# Shaping a minibinder against a universal stress protein

The target was a universal stress protein from a Syntrophaceae bacterium: MKSRILIAMDGSKNAIKAVEYVARTVGKTKGIQITLYHVFPEAPPLGIEKEATLKHHPPSFREGIEDFRSWLKQKRAVMEKVMDKAREILVKAGIAPKNIKVRMEEKKEGIARDILKEAEKGKYDTIIVGRRGLTATKAFFFGSISSKIVQHAKNCTVWVVE

The starting design was a 79-residue minibinder: MSDKEEAKEFLEALIEILEKMKKKGDDGFAAEFVKILFKKFAKNNKLLRKEFKKEFDKFEDMDDDEILELLKKLLKKFQ

This is the structural model for those sequences.
Amino acid sequence: MKSRILIAMDGSKNAIKAVEYVARTVGKTKGIQITLYHVFPEAPPLGIEKEATLKHHPPSFREGIEDFRSWLKQKRAVMEKVMDKAREILVKAGIAPKNIKVRMEEKKEGIARDILKEAEKGKYDTIIVGRRGLTATKAFFFGSISSKIVQHAKNCTVWVVE
Amino acid sequence: MSDKEEAKEFLEALIEILEKMKKKGDDGFAAEFVKILFKKFAKNNKLLRKEFKKEFDKFEDMDDDEILELLKKLLKKFQ
């Protein structure tokens, strides 16, 4: 019996908490396959480069686009380190490295929508999301991504990890 | 040619970009993109920087609806 688990990885501390929970819960179970899945922003949105190169826009506009590209590169590099850490946690818990996949994909339709499509396409029986929200002194609050996944997931179990 | 006209044109462009990205269902990346562009431009436009000063503390935590509202309010100051 195989169980296929998709862990939705964002750049937050909640993503690692979700991985730690999975590690504690299924680390000794045979037949587990885990995909660590991250959706990052697309390269400059189509059409933005046209506006940035128009002579009617100030030079700072093109500089801002380059700053966004640099921000994306930095976020991707940080995310690679997060994925390496997540992989280590799962291996230490007993999951064979061959059963752990890391996938980072550029956003296509929306972060939640892309995660749901990957879960369906890859026949995952479980989607794991971290809880995200504003905290301080507030009551519990789901992030928009986890809420959409819980509301729209089909034919699979959703774990919301706090 | 003037700082006022540059600020007006820039704000109009940002509003258009943000509205287009929201239509495509961008889940928060639009806000980050627009924040980066705005900060770069405000660094080089004293009139916009002056008007932005009141909003500076909250800017990093604004979502795309809040940013759109701010851009529209700022644009009115340069009409």

The site combined a target helix, running from S60 through W71, with a proline-rich loop around P41 and P45 and the nearby K107 and I111. The binder's second helix supplied most of the contacts.

All structures and binding effects here came from computer modelling, not measurement. Each variant was built on the best design so far, called the reference, and compared with it. Changed positions always belong to the binder.

## Variant 1: F10I, M21F and K40M

The first variant combined F to I at position 10, M to F at position 21 and K to M at position 40. In helix 1, F10 had grazed target F61 and M21 had rested on target P45. In helix 2, K40 had formed a salt bridge with target D67.

The variant was predicted to bind more weakly, and could not be placed reliably on the target. Losing the salt bridge may have contributed, but the three effects could not be separated.

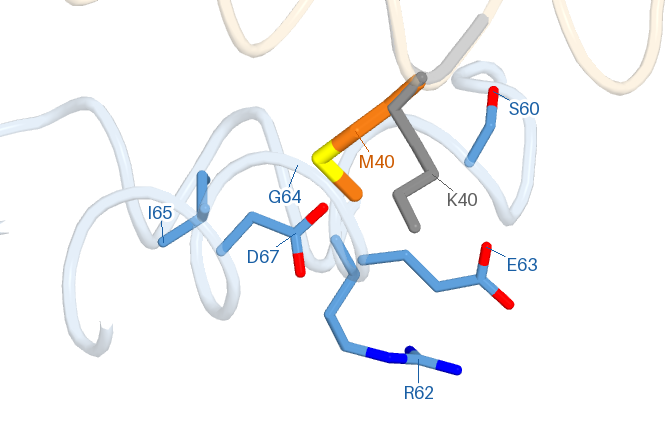
K40M is laid onto the earlier pose near target S60, E63, G64 and D67, with the old side chain gray, the new one orange and target residues blue. Only one of the repeated predictions is pictured each time, with dashes for its possible hydrogen bonds; the discussion ignores those that don't recur across predictions.

## Variant 2: F10W, E32Q and F33Y

Next came F to W at position 10, E to Q at position 32 and F to Y at position 33. F10 had brushed target F61, while in helix 2, E32 had touched target W71 and F33 had nestled among target I48, I65 and F68.

The combination was computed to be unfavorable, and its binding mode was uncertain. A hydroxyl at position 33 may have suited those nonpolar neighbors poorly, though it was not tested alone.

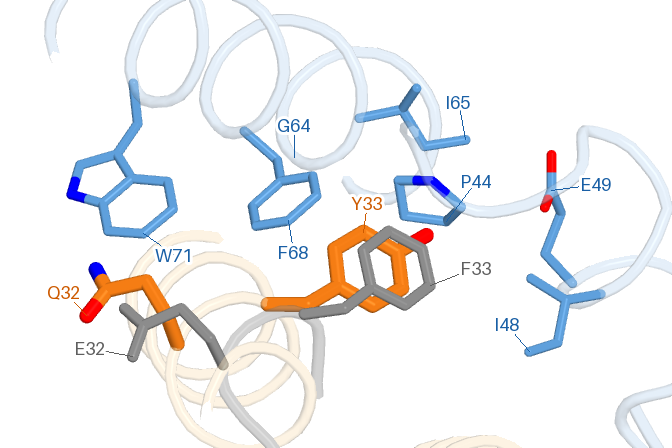
F33Y and E32Q are shown with target I48, I65, F68 and W71.

## Variant 3: F29Y

F to Y at position 29 added a hydroxyl to a helix 2 ring that had contacted target F40, P41 and I111.

The modelled interaction got stronger, and this became the reference. The tyrosine kept target P41 and now met F68, W71 and L72, suggesting a better fit against the target helix.

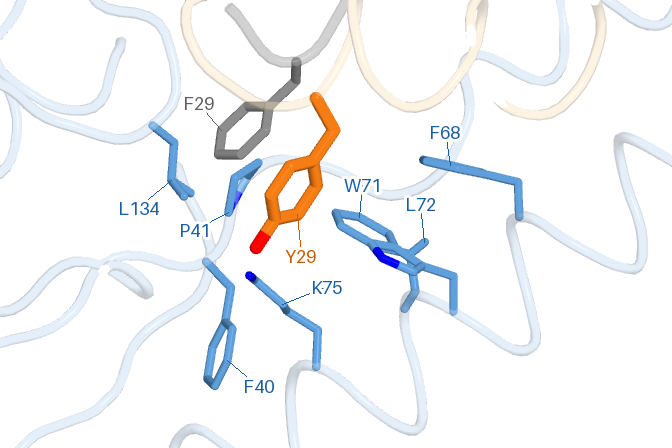
F29Y is shown among target F40, P41, F68, W71 and L72.

## Variant 4: Y29E

Y to E at position 29 put a charge in place of the ring lying against target P41, F68, W71 and L72.

This was inferior by the score. Glutamate retained target P41 and paired with target K107, but left the three helix residues. The salt bridge apparently could not repay the lost aromatic packing.

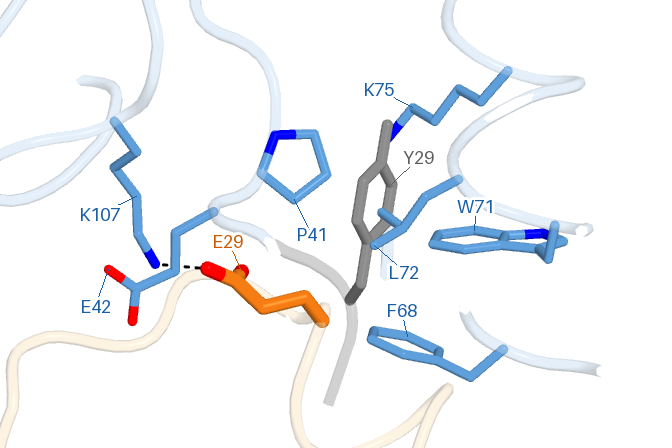
Y29E appears with target P41, F68, W71, L72 and K107.

## Variant 5: E32D, F33H and D63N

This variant joined E to D at position 32, F to H at position 33 and D to N at position 63. E32 had touched target W71, F33 had met target I65 and F68, and the loop residue D63 had skimmed target K138.

Predicted binding was far weaker, with no dependable pose. As in variant 2, a more polar ring at position 33 was a plausible but unproven cause.

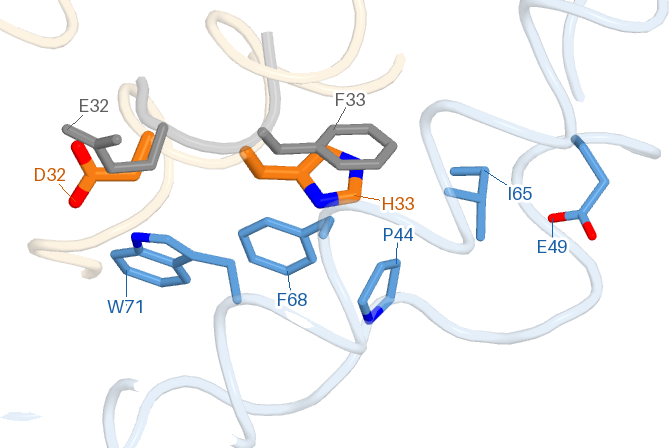
F33H and E32D are drawn beside target I65, F68 and W71.

## Variant 6: D26Y

D to Y at position 26 altered the loop between the binder's first two helices, where aspartate had only just reached target K107.

The variant was predicted to bind far more tightly and became the reference. The binder shifted, and tyrosine lay against target P41, E42, P44, P45 and K107, hydrogen bonding to E42 and the backbone of E42 and A43. Binder K24 and G25 gained backbone hydrogen bonds to target K107 and I111, respectively. Aromatic rings stack well on prolines, so tyrosine probably suited both the nonpolar and polar parts of this target loop.

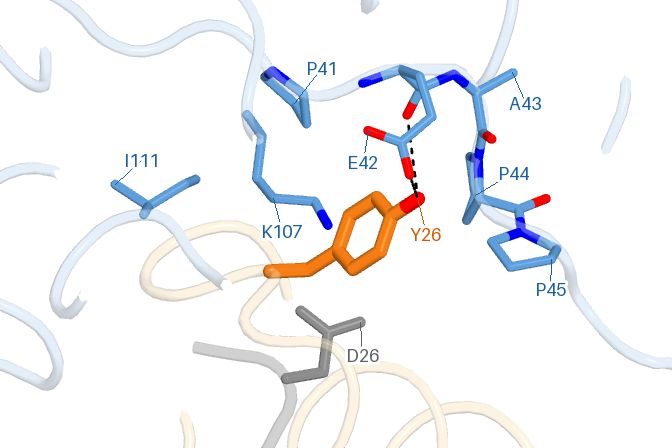
D26Y is shown with target P41, E42, A43, P44, P45 and K107.

## Variant 7: D27W

Next door came D to W at position 27. The aspartate had hydrogen bonded to the backbone of target I111 and A112 and formed a salt bridge with target K148.

The modelled interaction weakened. In a shifted pose, tryptophan made only glancing contact with target P41 and K107. A bulky ring presumably could not replace a compact, charged hydrogen bond acceptor.

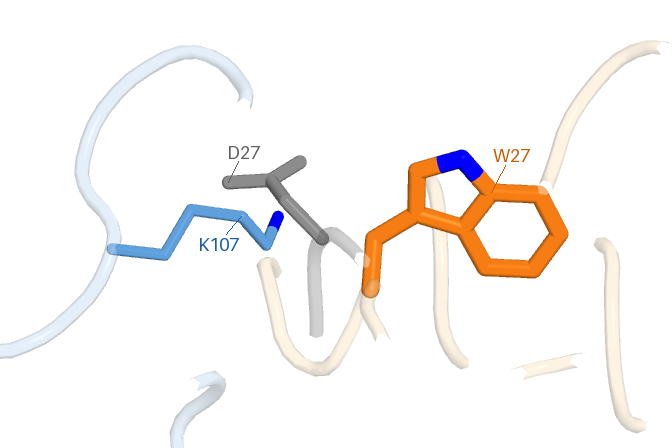
D27W is shown near target K107, with the old binder laid onto the new pose.

## Variant 8: Y26E

Y to E at position 26 exchanged the ring on the target's proline-rich loop for an acid.

The change was computed to be strongly unfavorable. The pose moved, and glutamate paired with target K107 but sat close to target E42. Charge repulsion likely compounded the loss of packing.

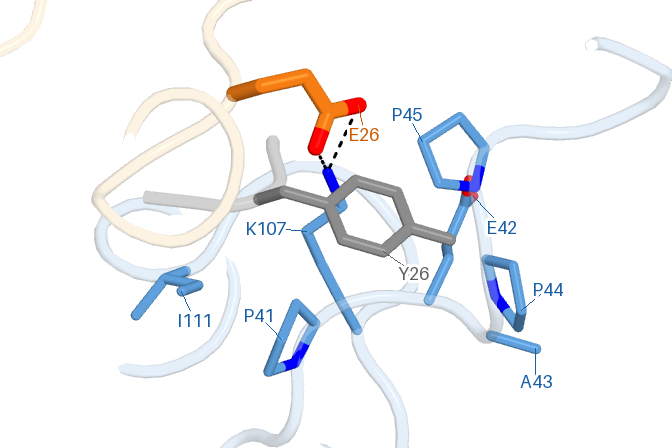
Y26E appears beside target P41, E42, P44, P45 and K107.

## Variant 9: Y26I

Y to I at position 26 put a branched hydrocarbon where tyrosine had touched the target's prolines and bonded to its backbone.

This variant was far inferior by the score. The binder repositioned, and isoleucine touched only target E42, suggesting that hydrophobicity alone was insufficient.

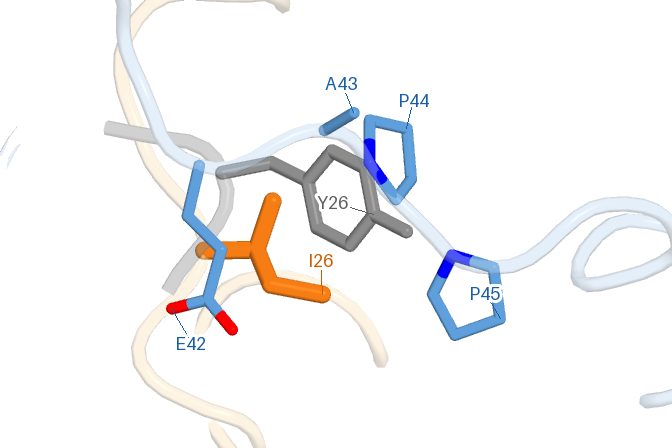
Y26I is shown with target E42, A43, P44 and P45, with the old binder laid onto the new pose.

## Variant 10: D27A

D to A at position 27 removed the carboxylate that had engaged target I111, A112 and K148.

The design was predicted to bind much more weakly. Alanine found no lasting partner, and binder G25 lost its hydrogen bond to target I111, as it also had with tryptophan. Aspartate therefore seemed to anchor the surrounding binder loop.

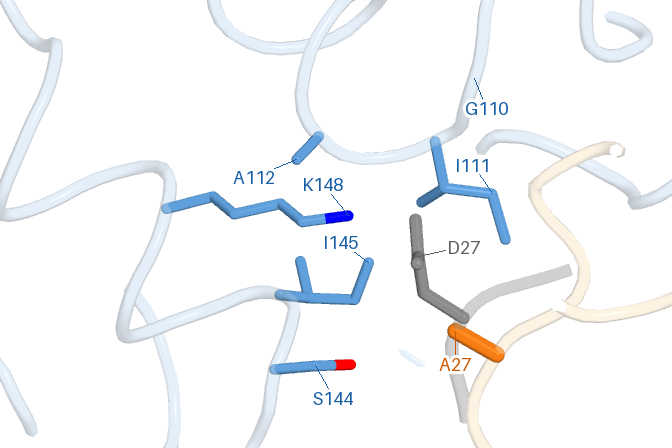
D27A is drawn with target I111, A112, I145 and K148.

## Variant 11: Y26F

Y to F at position 26 removed just the hydroxyl from the residue that had hydrogen bonded to target E42 and A43.

The modelled interaction became far weaker. Phenylalanine left the proline-rich loop for target F68. Taken with the other changes here, this suggested that the site needed both a ring and a hydroxyl to hold it in place.

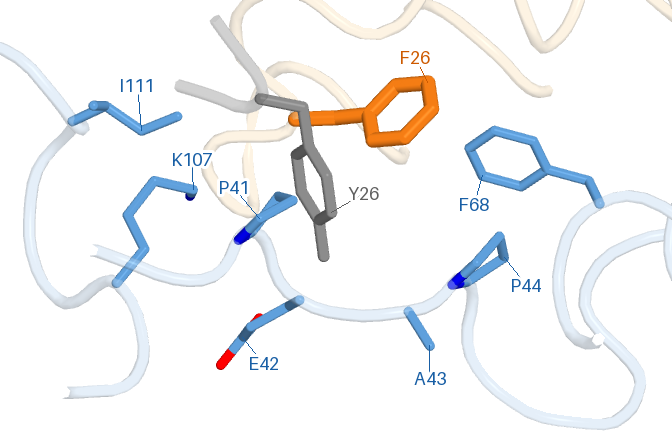
Y26F is shown among target P41, E42, A43, P44 and F68.

## Variant 12: K40R

Back on helix 2, K to R at position 40 replaced a lysine that had touched target E63 and G64 and paired with target D67.

Arginine was superior by the score and entered the reference. With a shift in pose, it reached target S60 and formed salt bridges with both target E63 and D67. Its broad guanidinium group probably spanned the two acids more easily.

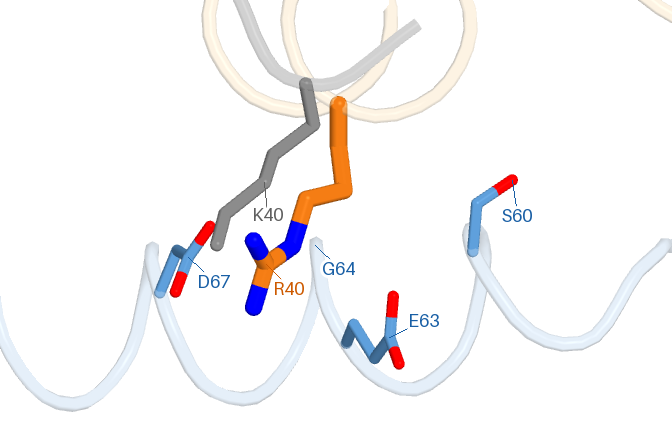
K40R appears with target S60, E63, G64 and D67.

## Variant 13: K24Q, D61E and D63M

Here the changes were K to Q at position 24, D to E at position 61 and D to M at position 63. K24, ending helix 1, had touched target L46 and bonded through its backbone to target K107. D61 in helix 3 had leaned on target K138, while D63 had lacked a consistent partner.

Predicted binding was essentially unchanged, so the reference stayed. Q24 kept only the backbone bond, E61 grazed target T137 and K138, and M63 met target T135 and F141. Gains and losses may have cancelled.

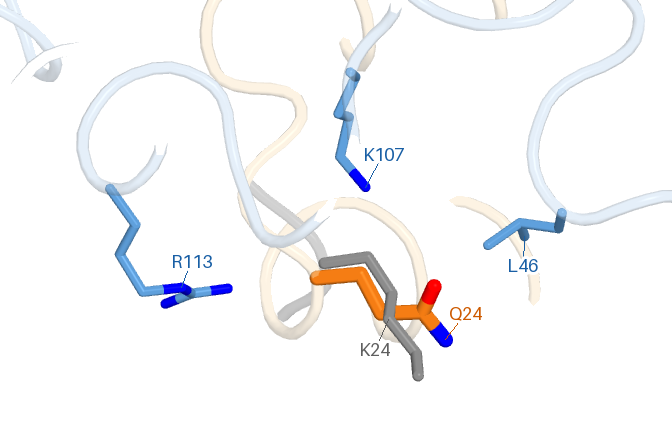
K24Q is shown with target L46, K107 and R113.

## Variant 14: I17S, K24Q and R49A

K to Q at position 24 returned, alongside I to S at position 17 and R to A at position 49. I17 in helix 1 had contacted target I48 and F61, and K24 had met target L46 and K107. R49 in helix 3 had made no persistent contact.

The set was computed to be favorable and was carried forward. In the adjusted pose, Q24 added contact with target P45 and a hydrogen bond to the backbone of target L46. S17 kept only target I48, and A49 remained unengaged. The new bond may have helped, but glutamine had also appeared in the neutral variant 13, and no single change could be credited.

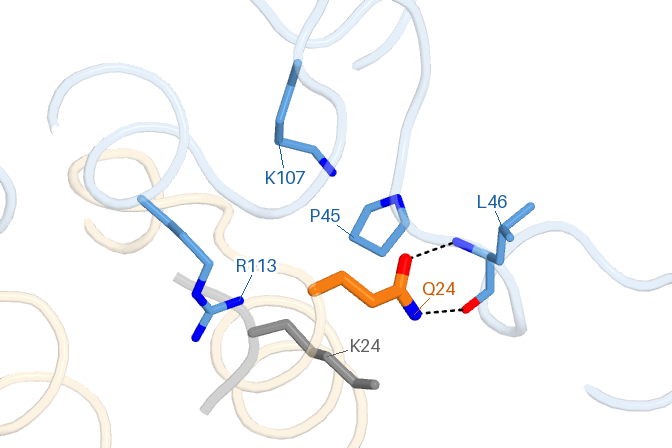
K24Q is drawn with target P45, L46, K107 and R113.

## Variant 15: A13V, Y29H and D63N

This variant combined A to V at position 13, Y to H at position 29 and D to N at position 63. A13 in helix 1 had touched target F61, and D63 had met target F141 and S144. Y29 had sat among target P41, F68, W71, L72 and I111, hydrogen bonding to target K75.

Much weaker binding was predicted, and no reliable placement emerged. Histidine may have filled the tyrosine's space poorly, although either accompanying change could have mattered.

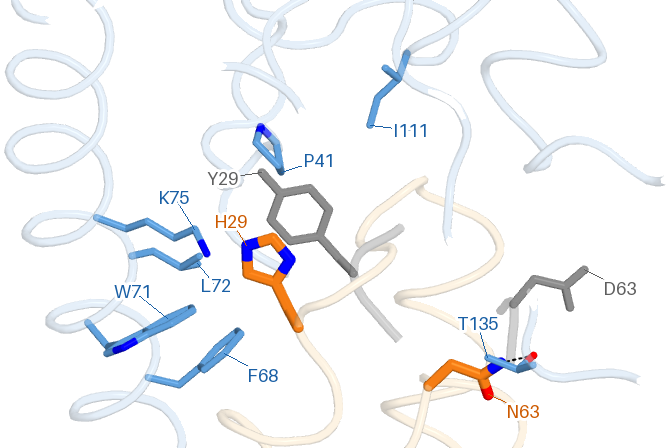
Y29H and D63N appear with target P41, F68, W71, K75 and T135.

## Variant 16: E60W

E to W at position 60 enlarged a helix 3 residue that had lightly brushed target R132 and F141.

The modelled interaction stayed about the same, and the change was not kept. Tryptophan made the same faint contacts, suggesting a peripheral position.

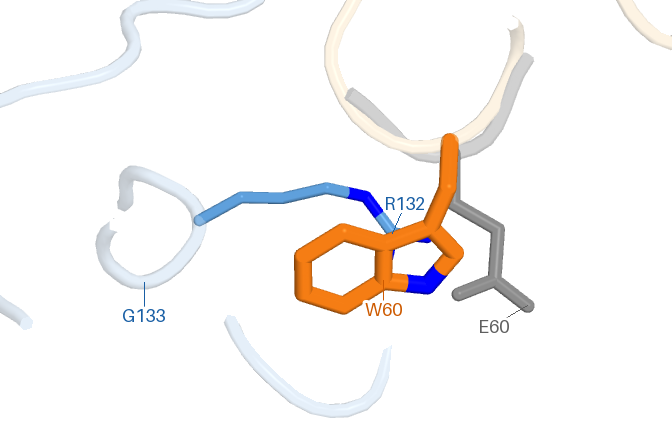
E60W is shown near target R132 and G133.

## The final design and what the target favored

The best design was variant 14, predicted to bind far more tightly than the start, with a confidently modelled interface. It carried I17S, K24Q, D26Y, F29Y, K40R and R49A.

Its sequence was: MSDKEEAKEFLEALIESLEKMKKQGYDGYAAEFVKILFKRFAKNNKLLAKEFKKEFDKFEDMDDDEILELLKKLLKKFQ

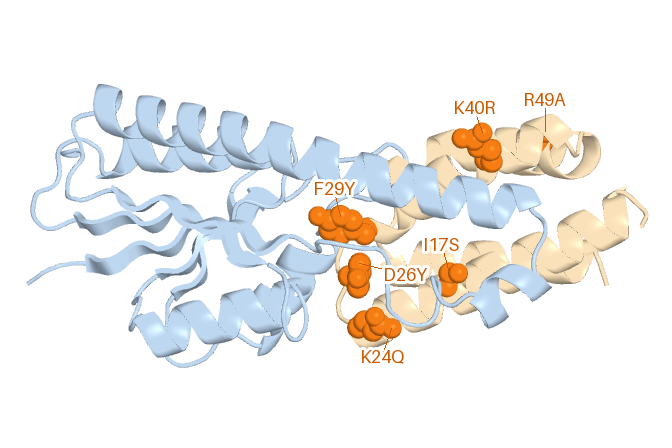
The final complex is shown with the target pale blue, the binder pale orange and side chains that differ from the start as orange spheres.

Most clearly, the predictions favored a binder loop with tyrosine at position 26, against the target's prolines and backbone, and aspartate at position 27, engaging target I111, A112 and K148. On helix 2, they favored tyrosine at position 29 beside target F68 and W71, and arginine at position 40 between target E63 and D67. Binder F33, I36 and L37 supplied hydrophobic packing and Q24 added hydrogen bonding, though none was tested alone.

The predictions argued against acidic, aliphatic or hydroxyl-free aromatic side chains at position 26, against removing the acid at position 27, and against introducing one at position 29. More tentatively, they disfavored polar rings at position 33, while extra bulk at position 60 offered no computed benefit.